Questions About a Small Two-Helix Binder for a PadR Family Regulator

Which surface of the target does the binder cover? The target is a PadR family transcriptional regulator from Actinomycetes, one of a family of DNA-binding proteins that control gene expression, and the sequence shown may be a single domain of it. The binder lies against a patch built from helices, strands and a loop. The middle of the patch is tyrosine, isoleucine, leucine and small alanines and glycines; around it stand arginines and a lysine, with one aspartate. Every structure and every change in binding described here is a computer prediction, not a laboratory measurement.

The target's sequence is: MRPDSRPALREPSYFVLAALLGGKLHGYAVIKRVAELSDGRVKLAAGSLYSVLDRLLGEGLVAAAGEEIVNGRARRYYRLTDEGRSVLAEEADRLARAARVVTDRLPRLGLLPGSPGHPSNVRIKPA

The starting binder, a minibinder of 68 residues, is: DNLLSFDAEEISAIKRIMDRYFSAAEESGDDKKAEDVFYFYSEFDSYVKQGDEEGAERTTSAFFNFIQ

This is the structural model for those sequences.
Amino acid sequence: MRPDSRPALREPSYFVLAALLGGKLHGYAVIKRVAELSDGRVKLAAGSLYSVLDRLLGEGLVAAAGEEIVNGRARRYYRLTDEGRSVLAEEADRLARAARVVTDRLPRLGLLPGSPGHPSNVRIKPA
Amino acid sequence: DNLLSFDAEEISAIKRIMDRYFSAAEESGDDKKAEDVFYFYSEFDSYVKQGDEEGAERTTSAFFNFIQ
Repeated sequence: MRPDSRPALREPSYFVLAALLGGKLHGYAVIKRVAELSDGRVKLAAGSLYSVLDRLLGEGLVAAAGEEIVNGRARRYYRLTDEGRSVLAEEADRLARAARVVTDRLPRLGLLPGSPGHPSNVRIKPA
Repeated sequence: DNLLSFDAEEISAIKRIMDRYFSAAEESGDDKKAEDVFYFYSEFDSYVKQGDEEGAERTTSAFFNFIQ
């Protein structure tokens, strides 16, 4: 892979990194925040969360950020690294540019949802 | 050593069971149960990664007791 090129983040990885923008979180809190930020599109089970975290830890995008004992059980915290913030910012910019490719053209083509006559819009409007 | 020969299929099966209960609790809106199951999973996974078979067995027993 070229030194100035990165593969796109997988969607769960994107939202896990985004969840940590507000500060460190423990694992269950990450699951809840990911679901909130993705409007329910990304609902992680415990195994899926740890798969994503293990990969992000191995890539240096996330780091362990301490531990809290609650009722005799460890509650591990995670945080973004500086590299994690950089990668997330770059990916967000890529997504914004990709979205503009479509959204800049849809109004001219009459294809936006909610436009008069748009197929996904069940309303019938007089000409 | 029995600790070093911990069965990968057994580990996978236990994790899948815990995740099934986690997902069910999440779908029913039982946030307290979902969080409890999540931390059983977390504790189990940690013991497995450390090679602590005794800890993994204790967590498994506690989990199955919890979901009775």

How does the starting design sit on that patch? Two binder helices do the work. On the first, Phe22 packs on target Tyr28, Ile31 and Ala45, while Asp19 packs on target Ala45 and Ala46 and hydrogen-bonds to the backbone of Ala46 and Gly47. On the second, Phe38 reaches the most target residues: Gly27, Tyr28, Ile31, Ala46, Leu49 and Tyr50. Charged binder residues pair with the rim, among them Asp31 with target Lys32 and Lys49 with target Asp54. This design is the first incumbent, and each step below is compared with the incumbent of its moment.

What happens when four residues of the second helix change together: phenylalanine in place of Glu35, leucine in place of Phe38, threonine in place of Tyr41 and glutamate in place of Ser42? Glu35 packs on target Tyr28 and forms a salt bridge with Arg75. Phe38 fills the nonpolar middle, Tyr41 packs on target Ala46, Gly47 and Tyr50, and Ser42 packs on Tyr50 and hydrogen-bonds to Tyr50 and Arg76. The combination is expected to be a far weaker binder, and the incumbent stays. The model finds no placement it trusts, so new contacts cannot be read. Losing two aromatic side chains from a nonpolar patch may contribute, but the step cannot separate the four.

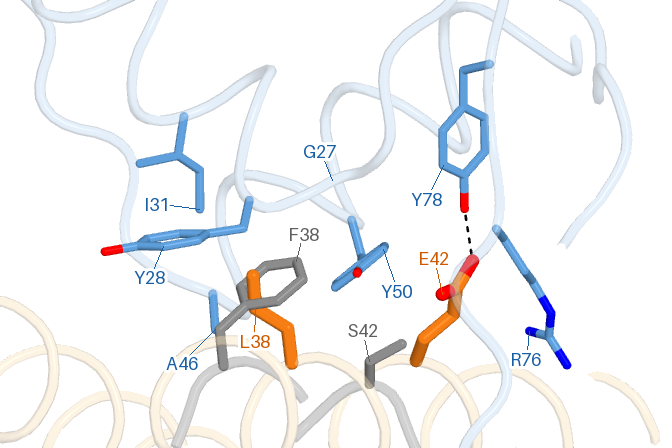
Close-up of leucine in place of Phe38 and glutamate in place of Ser42, with the old side chains gray, the new ones orange and target residues Gly27, Tyr28, Ile31, Ala46, Tyr50, Arg76 and Tyr78 blue. Only one of the repeated predictions is pictured each time, with dashes for its possible hydrogen bonds; some don't hold up in repeat predictions, and the text doesn't count them.

What does threonine in place of Tyr41 do alone? In the incumbent, this second-helix tyrosine packs on target Ala46, Gly47 and Tyr50. Predicted binding is far weaker, and the substitution is dropped. Again no trustworthy placement emerges. Threonine is much smaller and has no ring, so it probably cannot replace the surface that tyrosine buries.

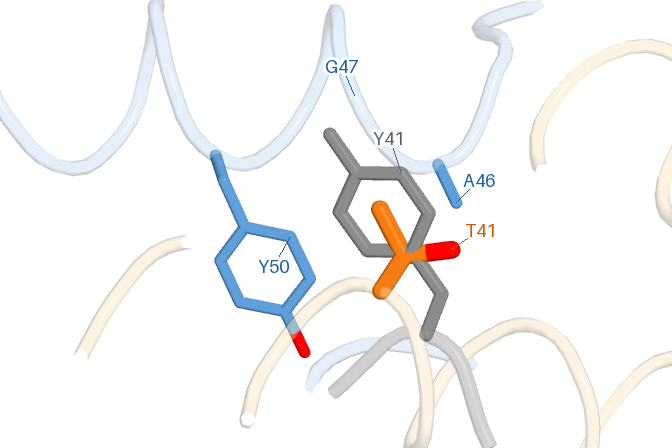
Close-up of threonine in place of Tyr41, with target residues Ala46, Gly47 and Tyr50.

And isoleucine in place of Ser42, one position along? The serine is small and polar; it packs on target Tyr50 and hydrogen-bonds to Tyr50 and Arg76, with its backbone also bonding to Arg76. By the computed score the variant is far inferior, so the incumbent is kept. The binder's position is not predicted with confidence. A likely reason is that isoleucine is bulkier and its side chain cannot hydrogen-bond.

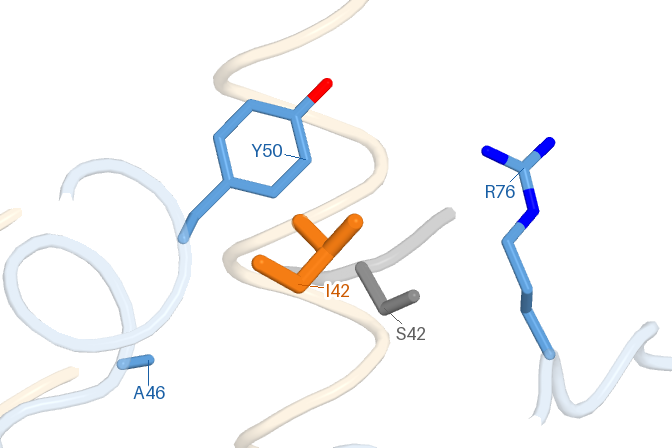
Close-up of isoleucine in place of Ser42, with target residues Ala46, Tyr50 and Arg76.

Can both helices change at once, with tyrosine in place of Phe22, phenylalanine in place of Glu26, valine in place of Ala34 and lysine in place of Glu35? Phe22 packs on target Tyr28, Ile31 and Ala45. Glu26 hydrogen-bonds to Tyr28 and pairs with Lys32, Ala34 packs on Tyr28, and Glu35 packs on Tyr28 and pairs with Arg75. The predicted effect is strongly negative, and none of the four is carried forward. The pose is too uncertain to show new contacts. Lysine puts a positive charge where a negative one faced an arginine, which may hurt, though the blame cannot be divided.

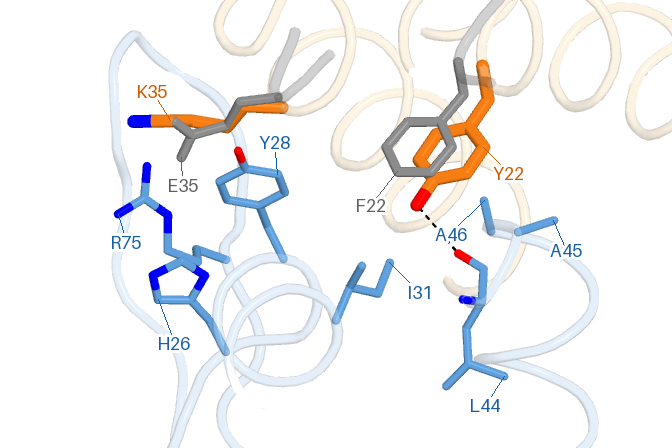
Close-up of tyrosine in place of Phe22 and lysine in place of Glu35, with target residues His26, Tyr28, Ile31, Leu44, Ala45, Ala46 and Arg75.

What of methionine in place of Glu26, glycine in place of Tyr39, aspartate in place of Glu43 and phenylalanine in place of Ser46? Glu26 hydrogen-bonds to target Tyr28 and pairs with Lys32. Tyr39 packs on target His26, Tyr28 and Arg75 and hydrogen-bonds to His26. Glu43 only grazes Arg73, and Ser46 hydrogen-bonds to Arg76. This design is expected to be a stronger binder, and with all four substitutions it becomes the incumbent. Met26 now packs on Tyr28, Asp43 forms a salt bridge with Arg73, and Phe46 packs on Arg76. Gly39 makes little contact, while the unchanged Asp31 gains packing and hydrogen bonds to Tyr28. The new salt bridge and added nonpolar surface may outweigh what Tyr39 gave up, but no single substitution can claim the gain.

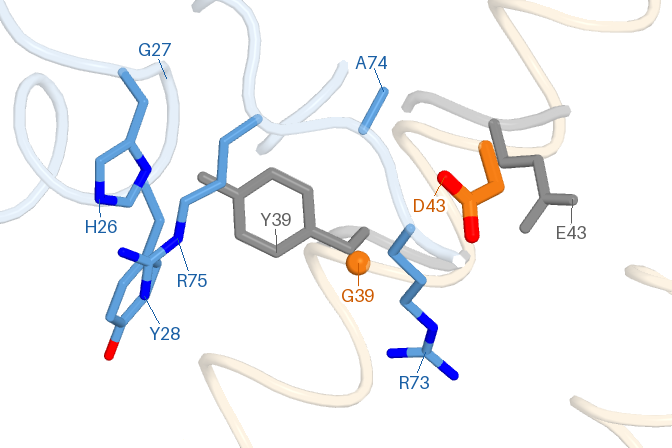
Close-up of glycine in place of Tyr39 and aspartate in place of Glu43, with target residues His26, Gly27, Tyr28, Arg73, Ala74 and Arg75.

Does this new incumbent accept leucine in place of Asp19, tyrosine in place of Asp31, methionine in place of Tyr41 and tyrosine in place of Asp45? Asp19 packs on target Ala45 and Ala46 and hydrogen-bonds to the backbone of Ala46 and Gly47. Asp31 bonds to Tyr28 and pairs with Lys32, Tyr41 packs on Ala46, Gly47 and Tyr50, and Asp45 just brushes Tyr50. Predicted binding is much weaker, and the incumbent stands. No confident arrangement is available to inspect. Removing two aspartates takes away a charge partner for Lys32 and a hydrogen-bonding side chain, a plausible part of the loss.

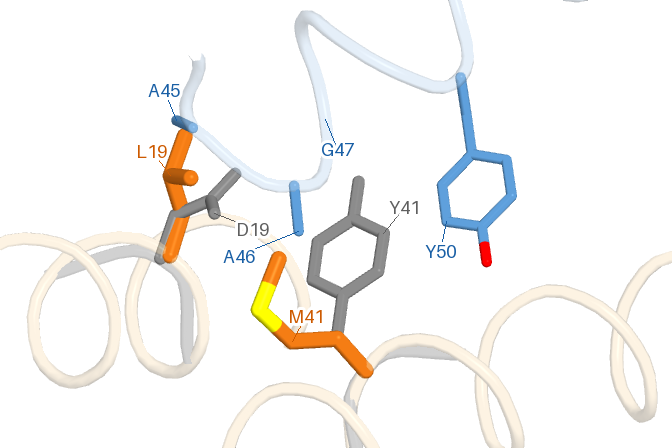
Close-up of methionine in place of Tyr41 and leucine in place of Asp19, the variant laid onto the earlier design's pose, with target residues Ala45, Ala46, Gly47 and Tyr50.

How do four milder changes fare: aspartate in place of Glu35, asparagine in place of Asp36, tyrosine in place of Phe38 and valine in place of Phe46? Glu35 packs on target Tyr28 and pairs with Arg75, Asp36 lies at the edge near Arg73, Phe38 fills the nonpolar middle, and Phe46 packs on Arg76. The variant is far inferior by the predicted score and is set aside. Here the pose can be read. Asp35 keeps its contacts and Val46 still packs on Arg76, but Tyr38 no longer packs on Tyr28 or Tyr50. Ser42 also loses its hydrogen bond to Tyr50, though Asp45 gains one. Tyrosine's added polar group may suit this nonpolar spot poorly, although the other changes could share the cost.

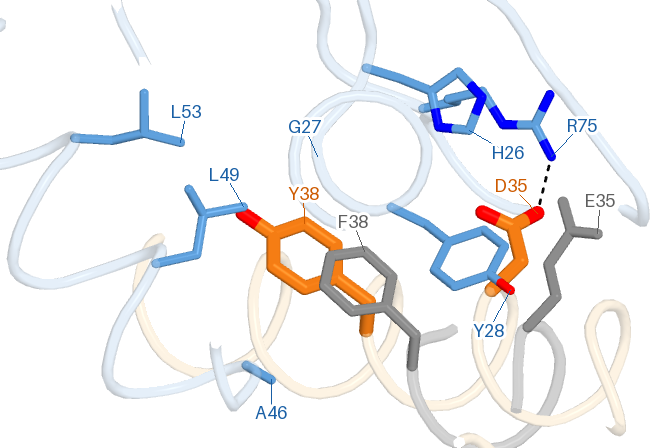
Close-up of tyrosine in place of Phe38 and aspartate in place of Glu35, with target residues His26, Gly27, Tyr28, Ala46, Leu49, Leu53 and Arg75.

Is the charge of Glu35 needed, or will leucine in its place serve? The glutamate packs on target Tyr28 and forms a salt bridge with Arg75. Predicted binding is about the same, so the incumbent keeps its glutamate. Leu35 still packs on Tyr28 but cannot pair with Arg75, and Asp31 loses its packing and one hydrogen bond there. Leucine's nonpolar surface may offset the missing charge.

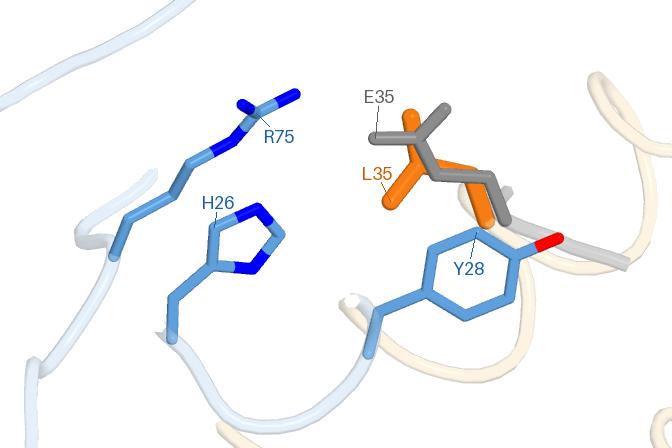
Close-up of leucine in place of Glu35, with target residues His26, Tyr28 and Arg75.

Would a larger ring help in the middle, with tryptophan in place of Phe38? The phenylalanine packs on target Gly27, Tyr28, Ile31, Ala46, Leu49 and Tyr50. The variant is expected to be a far weaker binder and is not adopted. Yet Trp38 touches the same six residues, and the one listed loss is the hydrogen bond from the Asp31 backbone to Tyr28. The contacts do not account for so large a drop; tryptophan's extra size may be hard to fit.

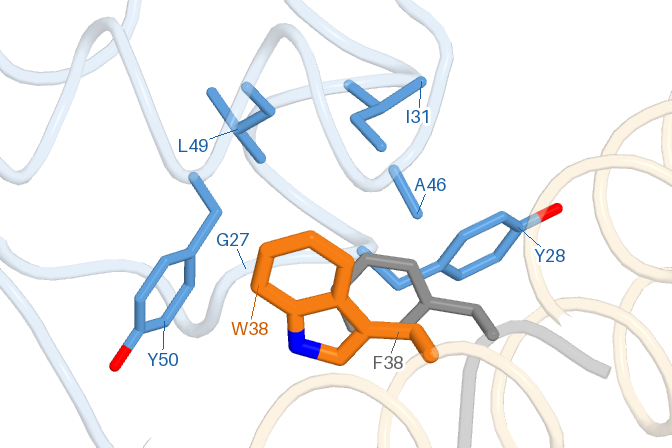
Close-up of tryptophan in place of Phe38, with target residues Gly27, Tyr28, Ile31, Ala46, Leu49 and Tyr50.

What does arginine in place of Ala34 bring? The alanine, on the second helix, packs on target Tyr28. The predicted effect is negative, and alanine remains. Arg34 packs on Tyr28 and adds a hydrogen bond to it, but Met26 moves from Tyr28 to target Lys43 and the Asp31 backbone loses its bond to Tyr28. The long, charged side chain probably disturbs its neighbors more than its new bond repays.

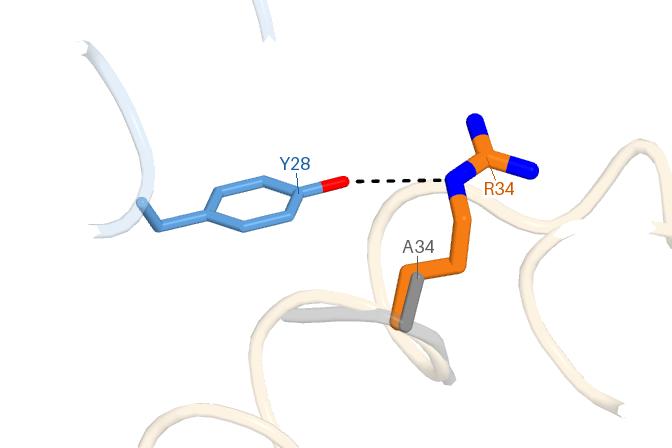
Close-up of arginine in place of Ala34, with target residue Tyr28.

What about histidine in place of Asp45? The aspartate makes only slight contact with target Tyr50. Predicted binding is stronger, and histidine joins the incumbent. His45 packs on Tyr50, and neighboring Phe46 now packs there too. An aromatic ring is a likelier packing partner for tyrosine than a small charged group.

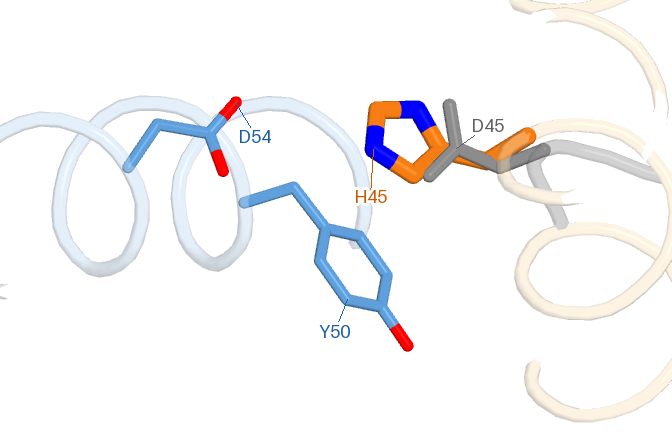
Close-up of histidine in place of Asp45, with target residues Tyr50 and Asp54.

Can more polar side chains work, with lysine in place of Asp19, histidine in place of Tyr41, asparagine in place of Asp43 and asparagine in place of Phe46? Asp19 packs on target Ala45 and Ala46 and bonds to the backbone of Ala46 and Gly47. Tyr41 packs on Ala46, Gly47 and Tyr50, Asp43 pairs with Arg73, and Phe46 packs on Tyr50 and Arg76. By the predicted score this is far inferior, and the incumbent is unchanged. The model commits to no clear pose. Asparagine cannot form the salt bridge with Arg73 and offers less nonpolar surface than phenylalanine, but the individual costs remain unknown.

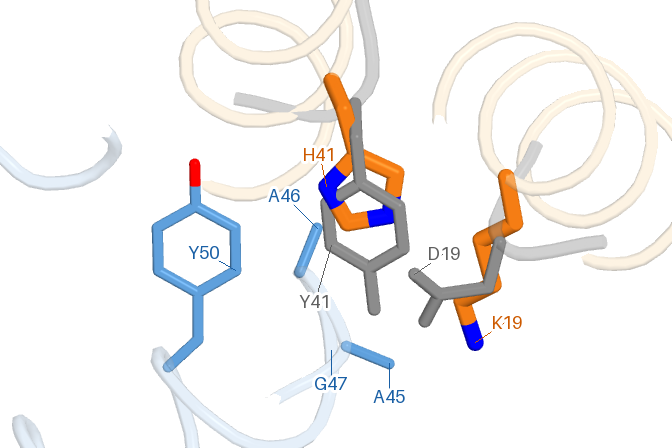
Close-up of histidine in place of Tyr41 and lysine in place of Asp19, with target residues Ala45, Ala46, Gly47 and Tyr50.

Does the edge of the second helix matter, as tested by serine in place of Asp36? The aspartate only skims target Arg73. The predicted effect is close to nil, and the aspartate is retained. At Ser36 the backbone, not the side chain, hydrogen-bonds to Arg73. A position with so little contact probably has little to lose.

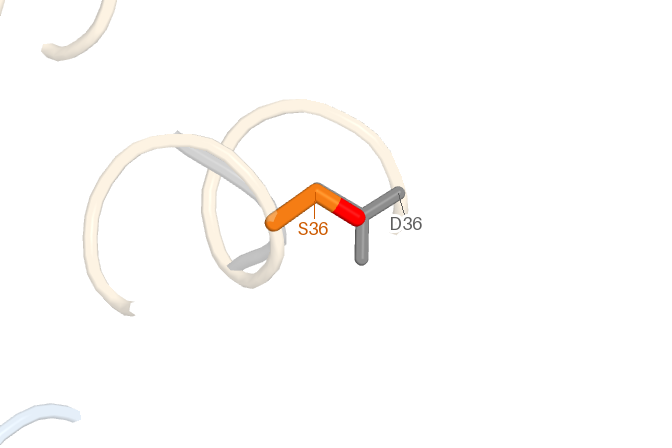
Close-up of serine in place of Asp36, with no target residue close enough to be drawn.

What if four contact residues change: methionine in place of Phe22, glutamine in place of Glu35, aspartate in place of Gly39 and arginine in place of Lys49? Phe22 packs on target Tyr28, Ile31 and Ala45; Glu35 packs on Tyr28 and pairs with Arg75; the Gly39 backbone bonds to Arg73; Lys49 pairs with Asp54. Predicted binding barely differs, so the incumbent stays. Met22 keeps its contacts and adds Ala46, Gln35 packs on Tyr28 and Arg75, Asp39 pairs with Arg75, and Arg49 preserves the bridge to Asp54. Much of the chemistry is conserved, which may explain the small net change, though gains and losses could be cancelling.

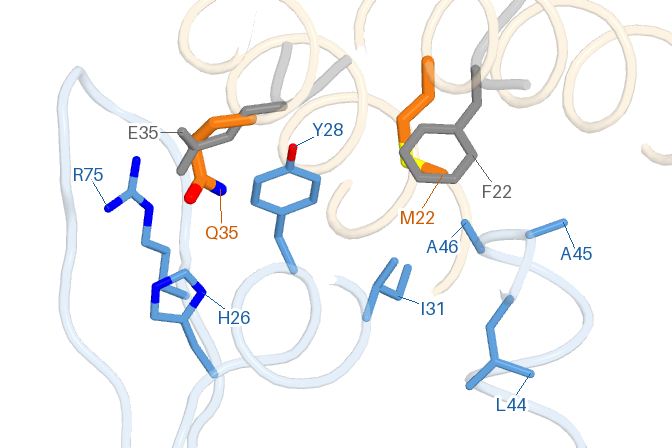
Close-up of methionine in place of Phe22 and glutamine in place of Glu35, with target residues His26, Tyr28, Ile31, Leu44, Ala45, Ala46 and Arg75.

Is the incumbent's histidine special, or does phenylalanine in place of His45 do as well? The histidine packs on target Tyr50. The two are nearly level in predicted binding, and histidine is kept. Phe45 packs on Tyr50 as well, so an aromatic ring may be what counts here.

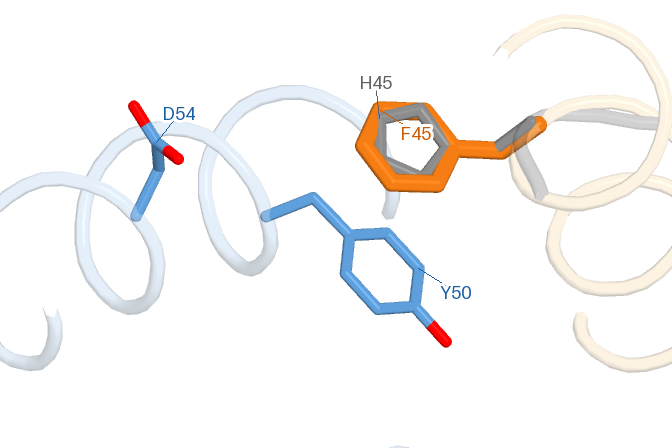
Close-up of phenylalanine in place of His45, with target residues Tyr50 and Asp54.

On the first helix, how does tryptophan in place of Phe22 perform? The phenylalanine packs on target Tyr28, Ile31 and Ala45. Predicted binding is far weaker, and the substitution is rejected. Trp22 packs on Ile31, Leu44 and Ala45 but loses Tyr28, while Asp19 loses its packing on Ala45 and Ala46. The larger ring probably crowds this spot.

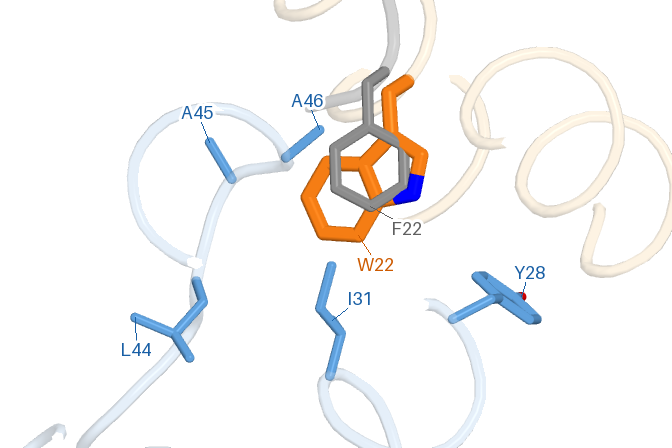
Close-up of tryptophan in place of Phe22, with target residues Tyr28, Ile31, Leu44, Ala45 and Ala46.

Does isoleucine in place of Phe40 change anything? The phenylalanine makes only marginal contact with target Arg73. The variant is expected to bind about as well as the incumbent, which remains in place. Ile40 meets Arg73 just as lightly, so little at the interface is altered.

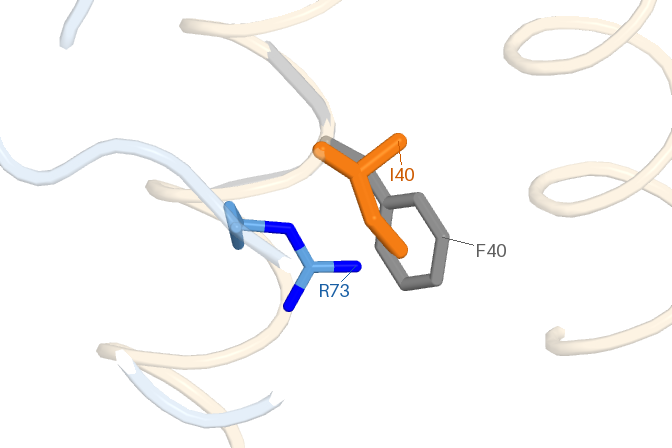
Close-up of isoleucine in place of Phe40, with target residue Arg73.

What follows from glutamate in place of Asp19, lysine in place of Glu35, histidine in place of Phe46 and alanine in place of Gln50? Asp19 packs on target Ala45 and Ala46 and bonds to the backbone of Ala46 and Gly47. Glu35 packs on Tyr28 and pairs with Arg75, Phe46 packs on Tyr50 and Arg76, and Gln50 lightly touches Arg76. The combination is a weaker binder by prediction, and the incumbent holds. Glu19 and His46 keep the listed contacts, and Ala50 makes no lasting one. Lys35 still packs on Tyr28 but sits near Arg75 with the same charge; that repulsion is a reasonable suspect, not an isolated cause.

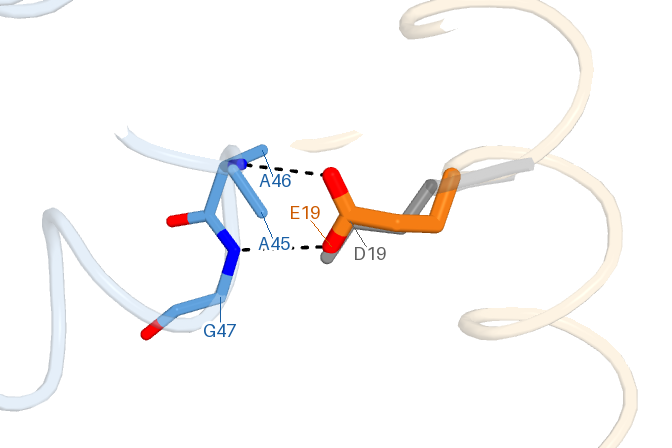
Close-up of glutamate in place of Asp19, with target residues Ala45, Ala46 and Gly47.

And aspartate in place of Gln50? The glutamine only just reaches target Arg76. The predicted difference is negligible, and glutamine stays. Asp50 has no steady contact with the target, so its negative charge seems to gain nothing from the nearby arginine.

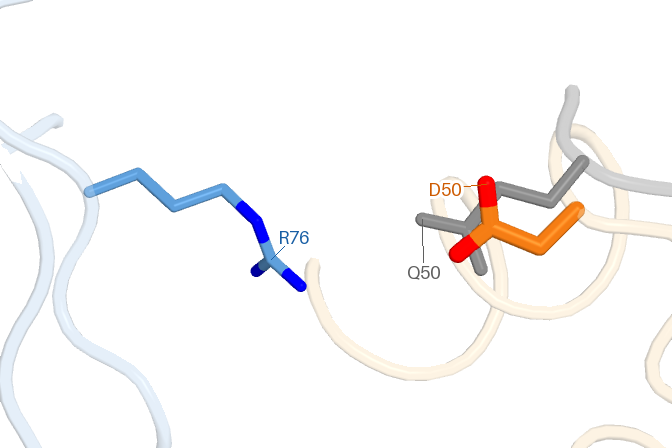
Close-up of aspartate in place of Gln50, with target residue Arg76.

Which design stands at the end? It is the incumbent carrying Met26, Gly39, Asp43, His45 and Phe46, and it is predicted to bind far more strongly than the starting design. Its sequence is: DNLLSFDAEEISAIKRIMDRYFSAAMESGDDKKAEDVFGFYSDFHFYVKQGDEEGAERTTSAFFNFIQ

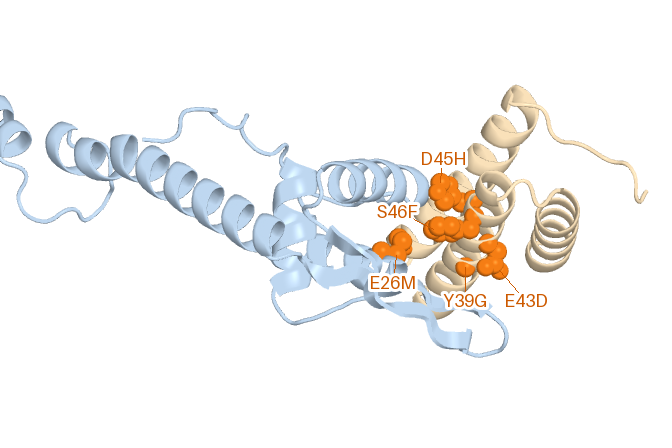
The whole final complex, with the target pale blue, the binder pale orange and the side chains that differ from the start shown as orange spheres.

What, then, does this target want from a binder? The predictions favor phenylalanine at position 38, against target Tyr28, Ile31, Leu49 and Tyr50: tryptophan alone is costly there, and leucine and tyrosine appear only in losing combinations. At position 22 they favor a nonpolar side chain no bulkier than phenylalanine; methionine is tolerated alongside other changes, while tryptophan is not. Tyrosine suits position 41, and small, polar serine suits position 42. Alanine is preferred to arginine at position 34.

Around the rim, the predictions favor aspartate at position 19 beside target Ala46 and Gly47, and aspartate at position 43 facing Arg73, though both were tested only in combinations. At position 35, glutamate and leucine score alike, while lysine, near Arg75, appears only in weaker combinations. A positive charge at position 49 can pair with Asp54. An aromatic ring at position 45 helps against Tyr50, and phenylalanine at position 46 belongs to the strongest design, though its own share is unproven. Positions 36, 40 and 50 matter little in the changes tried alone. What the predictions advise against is oversized rings in the middle, lost aromatic surface at position 41, and positive charge next to the target's arginines.